# Side-chain changes in a minibinder against a putative restriction endonuclease domain

The target was a bacterial protein containing a putative restriction endonuclease domain: MGAAQPGAKLSIDEFLAWDATQTDKVELVCGEIFAMAGAEDGHVTVALNIAIALRHHLKGSPCRADMSDMKLRVDSLGSVFYPDVMVTCSAADHQSRLVKTEPILLVEVLSPSTAAYDRGNKFAQYRQLGSLREYVLVDVESRRTDVYRKNVDGLWVLHPFEPGQAVQLASVDLLLPDADLYAEVDPPEVA

The starting design was a minibinder of 65 residues: MTPVDREVRRLLRIAAESGSPEERRRAKSAAFKLMRENHPINGGDPAQSARLNRMFLAYIRRQLQ

Predicted complex (target, then binder):
Amino acid sequence: MGAAQPGAKLSIDEFLAWDATQTDKVELVCGEIFAMAGAEDGHVTVALNIAIALRHHLKGSPCRADMSDMKLRVDSLGSVFYPDVMVTCSAADHQSRLVKTEPILLVEVLSPSTAAYDRGNKFAQYRQLGSLREYVLVDVESRRTDVYRKNVDGLWVLHPFEPGQAVQLASVDLLLPDADLYAEVDPPEVA
Amino acid sequence: MTPVDREVRRLLRIAAESGSPEERRRAKSAAFKLMRENHPINGGDPAQSARLNRMFLAYIRRQLQ
């Protein structure tokens, strides 16, 4: 462990107080600021389709789906993210209006500029959340979906879904048809 | 001090001190763009990225006072 530089990192509370006055979304990753890139039309539509399917499926249950304006804090690492979709089921999260801590399901819709980060370091951050059961990565370009699912032994197992296959979200007992996932999404551009 | 360091410092001063809300917003956006472009995830130099992060941290803490 190296010596800490004075004032080198933001606490989550400092970040949240500042972020409340901002219109741009900015992530905090282990106390350091990350500026977020804007989303493309297909990316936004896929996230909306997933949120709609989850909202309909979860109606009447203790679980709620939230979209990318809702913050997720990872206290153990000093990080704050805006997952494209998340599902929370705890009373504590339902009482928290601005930030969540105990999601069971997280979805990231990949763009070329974010794919490596979402698969690597971001997933490593999310794995610190004891509540998390599934992490879903949707690749709009290839139309592949990877679901990392936590098994009974605490190991994260990859369940890949190819284009055309329905995506199984076991944490919420939802089978999501490919046609629903890509409803109103233009086909990928041909090279 | 690199040209990027100098420009971010200039932009953050404008973002903190300009009397024009639009000028403050534009300066902040430009500073964020430079910070993203120079992050190691985008191929930037880690030492430069660390310096830029420290400038932003100081700016943010000043805003919170």

The site on the target included a strand carrying E32, I33 and F34, followed by a loop with A35 and A37. Target helices contributed E14, A17, W18 and Y117, and other loops supplied A8 to L10, Q22 to D24, V26 and G31. Nothing was measured experimentally, and all structures and binding effects were computed predictions. Each mutant was made from the working design, the best sequence up to that point, and compared with it. Changes always refer to binder residues.

1. F32L, in the binder's second helix, raised predicted affinity greatly. The starting design could not be placed on the target with confidence, whereas the mutant settled with its leucine against target D24, V26 and A35. Leucine is hydrophobic like phenylalanine but smaller and more flexible, so it probably fitted a space that the ring could not. This mutant became the working design.

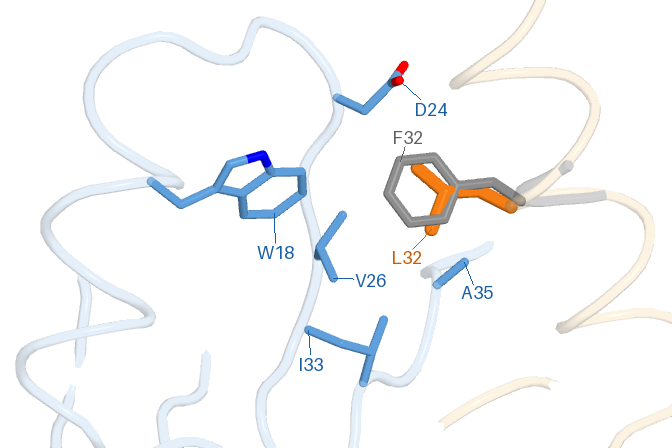
F32L, with the old side chain in gray, the new one in orange, and target W18, D24, V26, I33 and A35 in blue. These views use one predicted model apiece and draw its polar contacts as dashes; only those that persist from model to model count as bonds in the text.

2. R36A in the second helix, together with I41D in the following loop, came out far behind in the prediction. Binder R36 had rested on target A35 and A37, but alanine only grazed A35. Binder I41 had packed against the rings of target F34 and Y117, while aspartate hardly reached Y117. Both changes gave up packing, and one put a charge beside an aromatic surface, so either could have caused the loss.

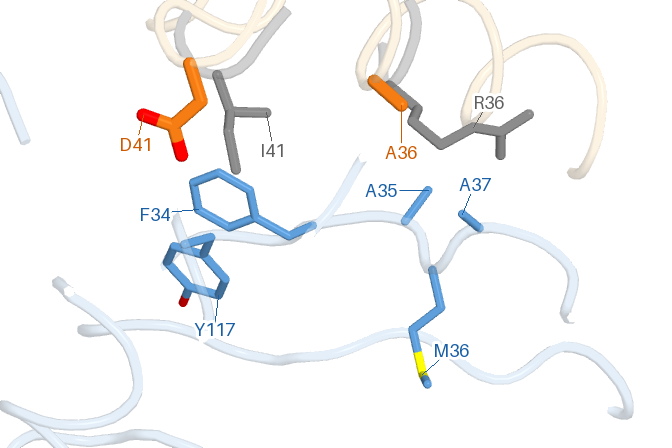
R36A and I41D, with target F34, A35, A37 and Y117.

3. K28S in the second helix and R54A in the third were together predicted to improve binding. Binder K28 had formed a hydrogen bond to target Q22 and a salt bridge with target D24, and serine kept only a light touch on Q22. Neither residue at binder position 54 made lasting contact. Elsewhere, binder L57 gained packing on target I33 as binder F56 lost it. These contacts did not readily explain the gain, and neither change was tested alone. Both were carried forward.

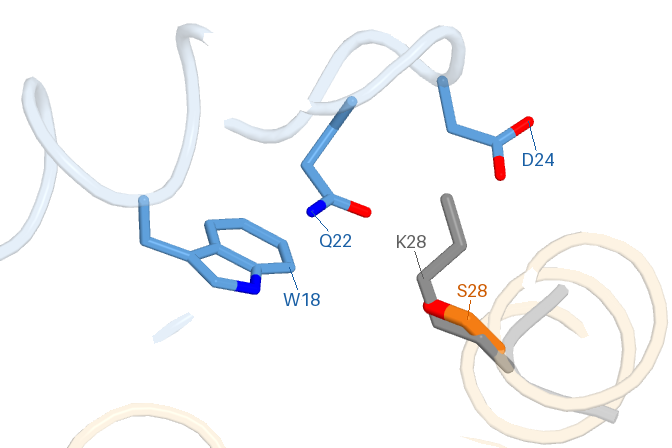
K28S, with target W18, Q22 and D24.

4. With F56I and R62A, both in the third helix, predicted affinity fell steeply. Binder F56 had lain against target W18, but isoleucine packed on target I33 instead. Binder L57 also lost its contact with target K9, although binder R36 gained one with target M36. Position 62 of the binder had no steady contact before or after. Loss of aromatic packing was thus a plausible cause, but an indirect effect of R62A could not be excluded.

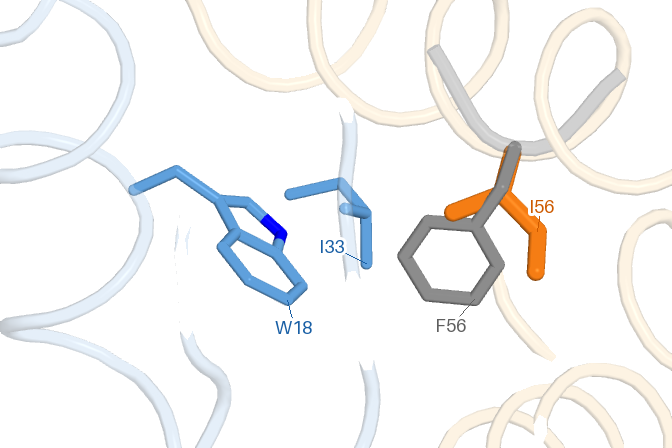
F56I, with target W18 and I33.

5. The mutant combining R36F and I41E scored below the working design. Phenylalanine packed on target A35 and M36, where arginine had covered A35 and A37. Glutamate merely brushed target F34, Y117 and N121, replacing the firmer packing of isoleucine on the two rings. Binder L32 lost contact with target D24, while binder Y59 gained contact with target W18. The looser fit of the loop may have been costly, though the pair alone could not establish this.

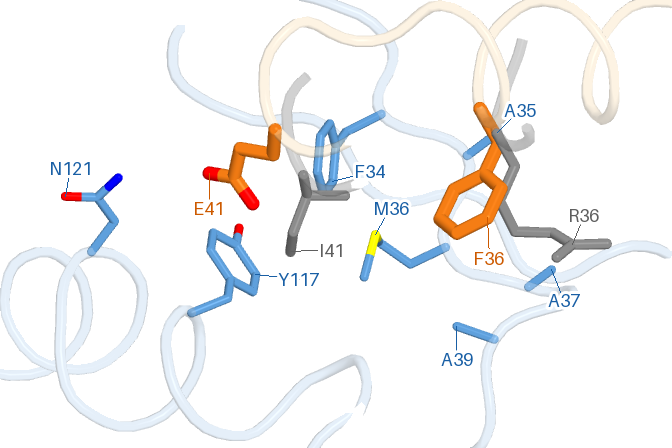
R36F and I41E, with target F34, A35, M36, A37, Y117 and N121.

6. I41E by itself was predicted to impair binding. Glutamate still packed on target Y117 and formed a hydrogen bond to target N121, but the contact with target F34 disappeared. Among several shifts elsewhere, binder R61 lost a hydrogen bond to the backbone of target G7, and binder R36 gained one to that of target A35. A carboxylate is costly to remove from water, and its new bond probably did not repay that cost and the lost hydrophobic packing.

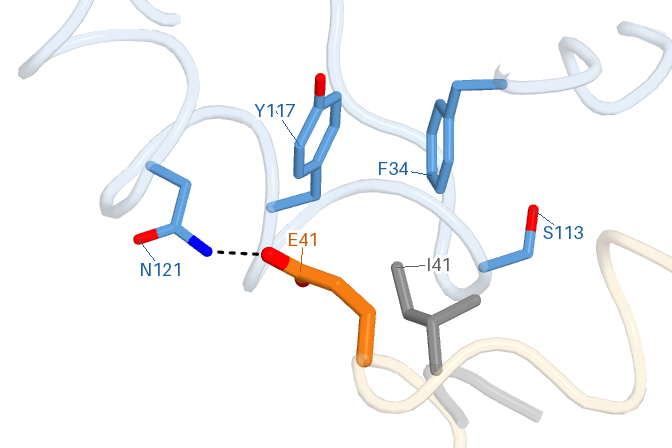
I41E, with target F34, S113, Y117 and N121.

7. L57I, in the third helix, came out ahead in the prediction. Leucine had contacted target A8, K9, L10 and I33, and isoleucine kept the loop residues while giving up I33. The two side chains are isomers, with isoleucine branching closer to the backbone. Since no contact was added, a better match of shape to the target loop was only a possible explanation. L57I joined the working design.

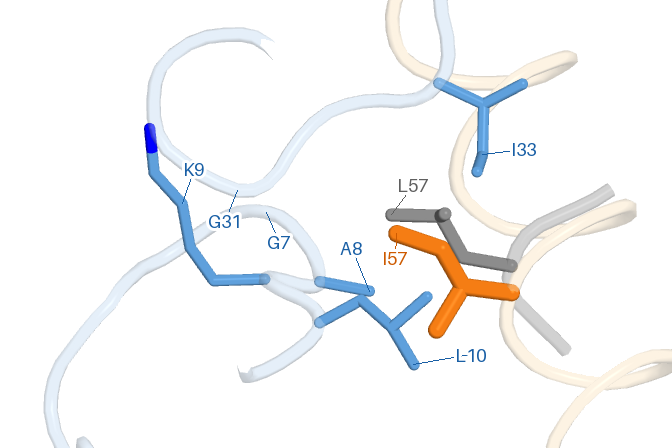
L57I, with target A8, K9, L10 and I33.

8. Q63T, near the end of the third helix, left predicted affinity about the same. Glutamine had made no lasting contact, and threonine only skimmed target W18. Binder R36 gained a hydrogen bond to the backbone of target M36, and binder Y59 packed on target W18, without evident benefit. The position appeared peripheral, and the change was not kept.

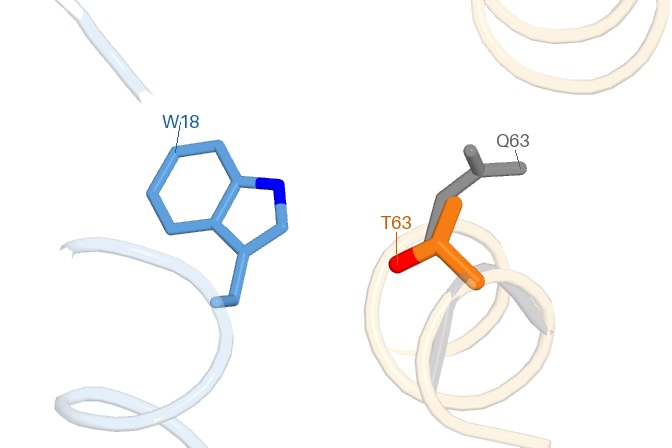
Q63T, with target W18.

9. The pair L32W and I57Y was far inferior by the score. Binder L32 had fitted against target V26 and A35, and binder I57 against target A8, K9 and L10. With large aromatic residues at both positions, no reliable binding arrangement emerged. Crowding was a reasonable inference, consistent with the earlier phenylalanine at binder position 32, but the share of each change remained unknown.

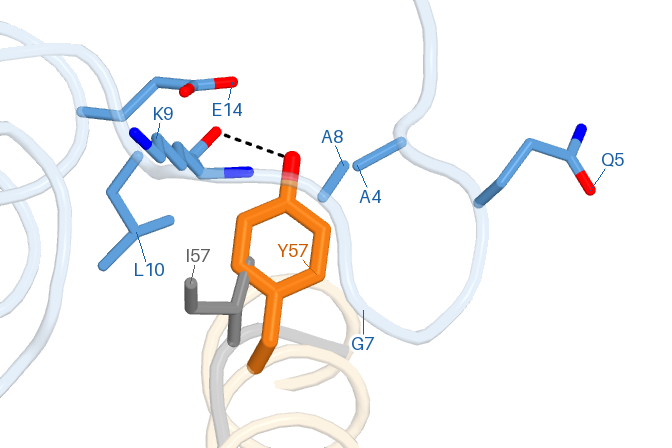
I57Y, with target A8, K9, L10 and E14.

10. R25Q in the second helix, combined with I60Y in the third, lowered predicted affinity sharply. Glutamine formed hydrogen bonds to target T23 and D24, where arginine had scarcely met T23. Tyrosine packed on the same target residues as isoleucine, namely L10, W18 and I33, but neighboring binder R61 lost its packing on target E14. A larger ring bearing a polar hydroxyl may have sat poorly in this hydrophobic patch.

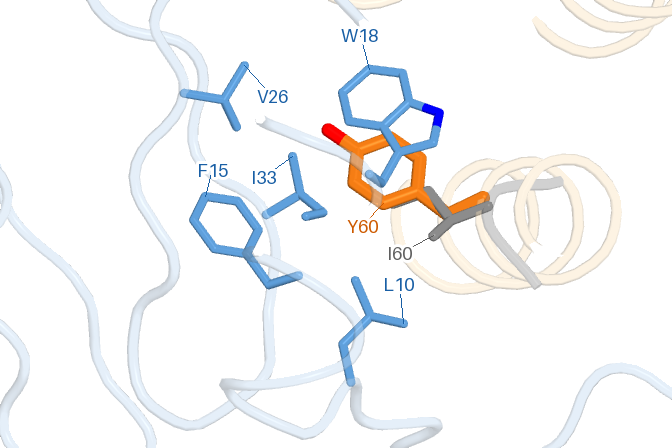
I60Y, with target L10, F15, W18, V26 and I33.

11. R25Q alone scored about level with the working design and was not retained. The hydrogen bonds to target T23 and D24 appeared again, perhaps doing little more than replacing bonds to water. Because this change was roughly neutral by itself, the comparison pointed to I60Y as the source of the large loss in mutant 10.

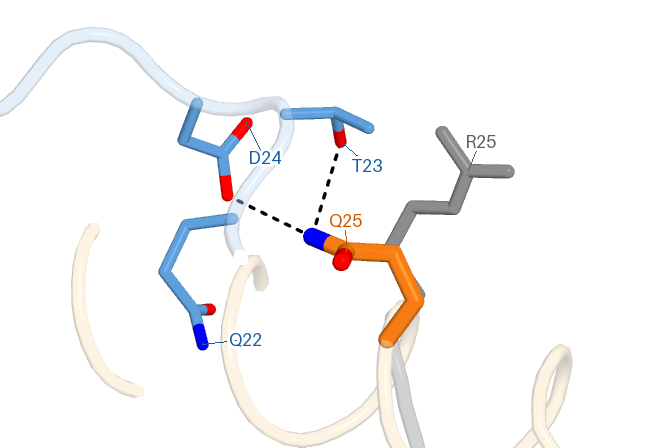
R25Q, with target Q22, T23 and D24.

12. Predicted affinity fell with F56W. Both the old and the new ring packed on target W18 and I33, so the contacts did not account for the difference. Read alongside the isoleucine in mutant 4, the result suggested that this space suited the size and flat shape of a phenyl ring.

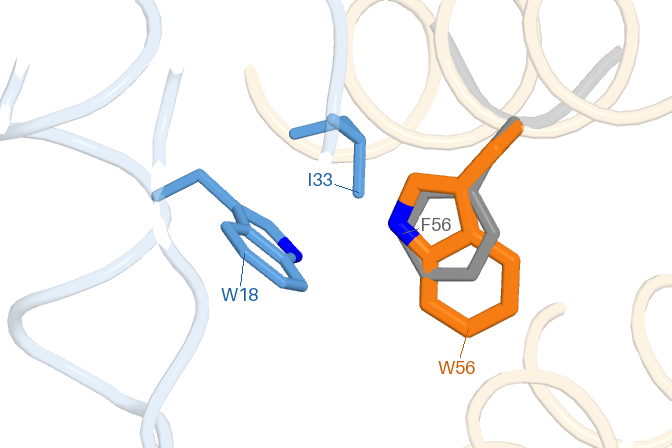
F56W, with target W18 and I33.

13. I41W came out behind in the prediction. Tryptophan kept the contact with target Y117 and reached target V29 and N121, but no longer packed on target F34. Binder R36 also gained a hydrogen bond to the backbone of target A35. Aspartate, glutamate and tryptophan had all weakened or lost the F34 contact, which suggested that a compact hydrophobic side chain was best able to engage both target rings.

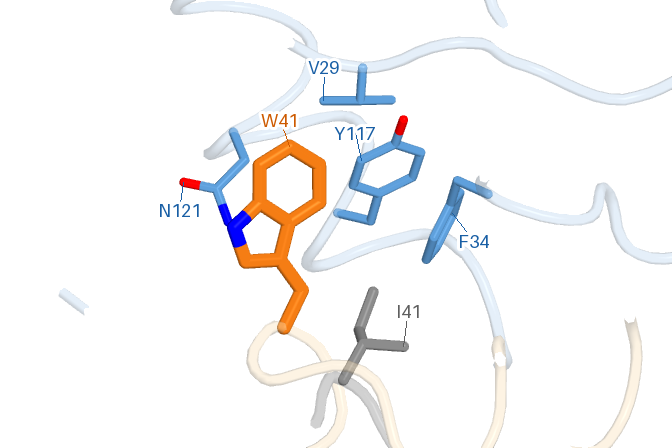
I41W, with target V29, F34, Y117 and N121.

14. R25D, together with R61N in the third helix, was predicted to impair binding severely. Aspartate lost the faint contact that binder R25 had made with target T23. Binder R61 had donated a hydrogen bond to the backbone of target K9 and had both packed on and formed a salt bridge with target E14. The shorter, neutral asparagine only grazed target L10. R61N was the likelier cause, although the new aspartate might also have been repelled by target D24.

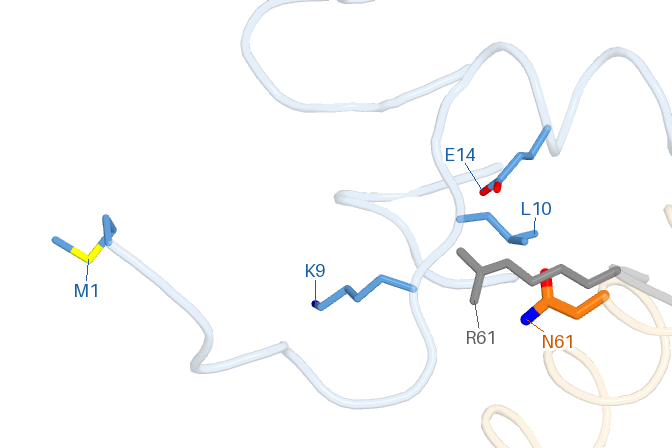
R61N, with target K9, L10 and E14.

15. Y59F, in the third helix, made no appreciable difference to predicted affinity. Either ring touched target W18 only lightly, so the tyrosine hydroxyl seemed to contribute little. The working design kept its tyrosine.

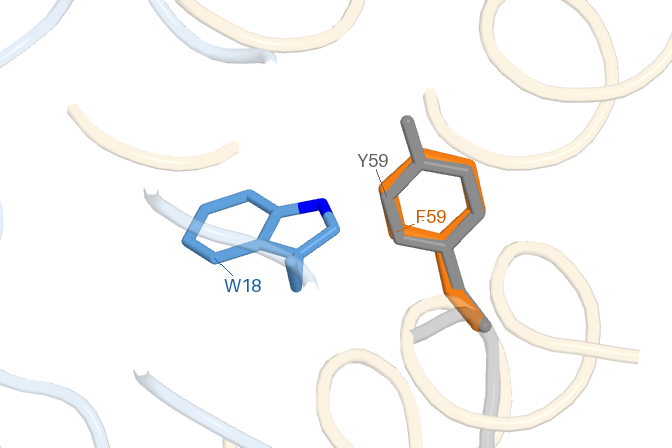
Y59F, with target W18.

16. The mutant carrying L32I and I60Y scored far below the working design. Binder L32 had packed on target V26 and A35, and binder I60 on target L10, W18 and I33, but the mutant could not be positioned reliably. I60Y had already been implicated in a large loss. The altered branching at binder position 32 may have added to it, although L32I was never tested alone.

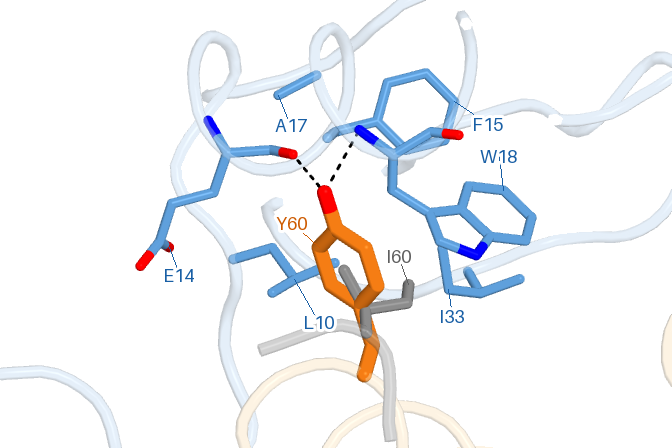
I60Y, with target L10, E14, A17, W18 and I33.

17. With M35V, in the second helix, predicted affinity was essentially unchanged. Methionine had reached target I33, whereas the shorter valine made no steady contact. Binder N53 also lost its packing on I33, while binder H39 and N53 gained hydrogen bonds to the target backbone at I33 and A8, respectively. Gains and losses may have balanced, and the change was not adopted.

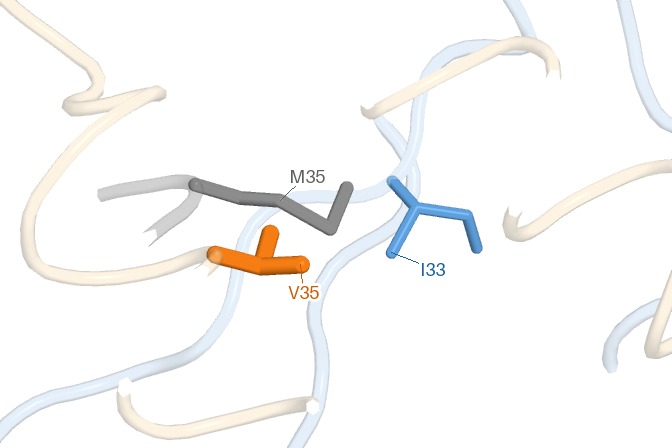
M35V, with target I33.

18. R36E caused a large fall in predicted affinity. Arginine had lain along target A35 and A37, and with glutamate the binder had no dependable placement. No salt bridge had been seen for this arginine, so the loss could have reflected reduced reach, the reversed charge or both. The working design retained R36.

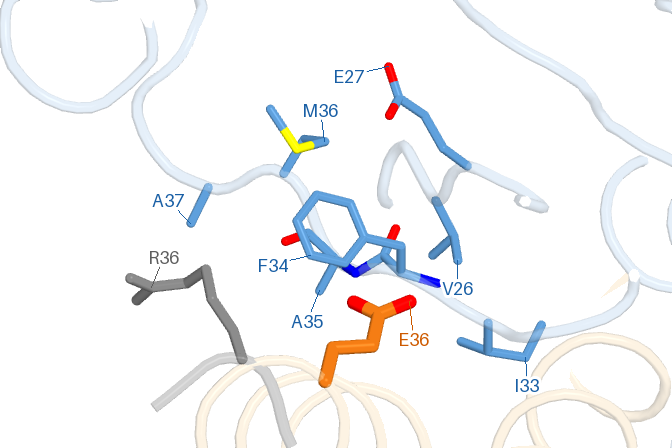
R36E, overlaid on the working design's pose, with target E27, F34, A35, M36 and A37.

The best design overall was mutant 7, which carried K28S, F32L, R54A and L57I. It was far superior to the starting design by the score, and its interface was predicted with confidence.

Its sequence was: MTPVDREVRRLLRIAAESGSPEERRRASSAALKLMRENHPINGGDPAQSARLNAMFIAYIRRQLQ

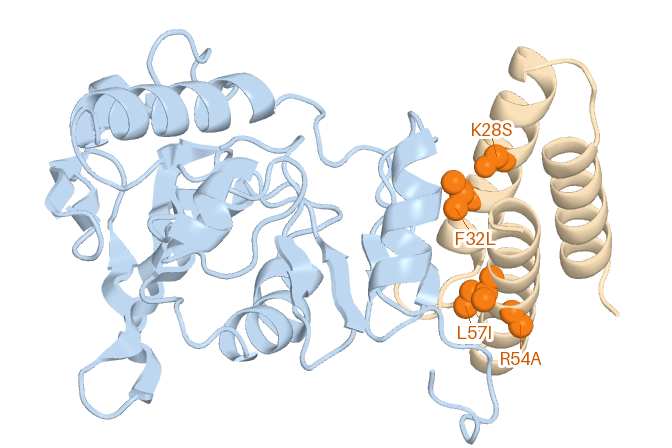
The whole final complex, with the target in pale blue, the binder in pale orange and the side chains that differ from the start as orange spheres.

The predictions favored a binder that covered the target's hydrophobic surface with closely fitting side chains. In the second helix, leucine at position 32 suited target V26 and A35, and arginine at 36 suited target A35 and A37. In the loop, isoleucine at 41 spanned target F34 and Y117. The third helix did best with phenylalanine at 56 against target W18 and I33, isoleucine at 57 against target A8 to L10, and isoleucine at 60 against target L10, W18 and I33. A long, positive arginine at binder position 61 complemented target E14, though the evidence came from a paired change. Binder S29, H39, N53 and L64 also contacted the target but were never varied.

The predictions favored serine at binder position 28 and alanine at 54 as a pair, and were largely indifferent to the single changes at 25, 35, 59 and 63. They disfavored acidic residues at 36 and 41, tryptophan at 41 and 56, an aromatic ring at 32 and, by inference, tyrosine at 60. Added hydrogen bonds did not by themselves raise predicted affinity, and the clearest gains came from adjusting the size and shape of hydrophobic side chains.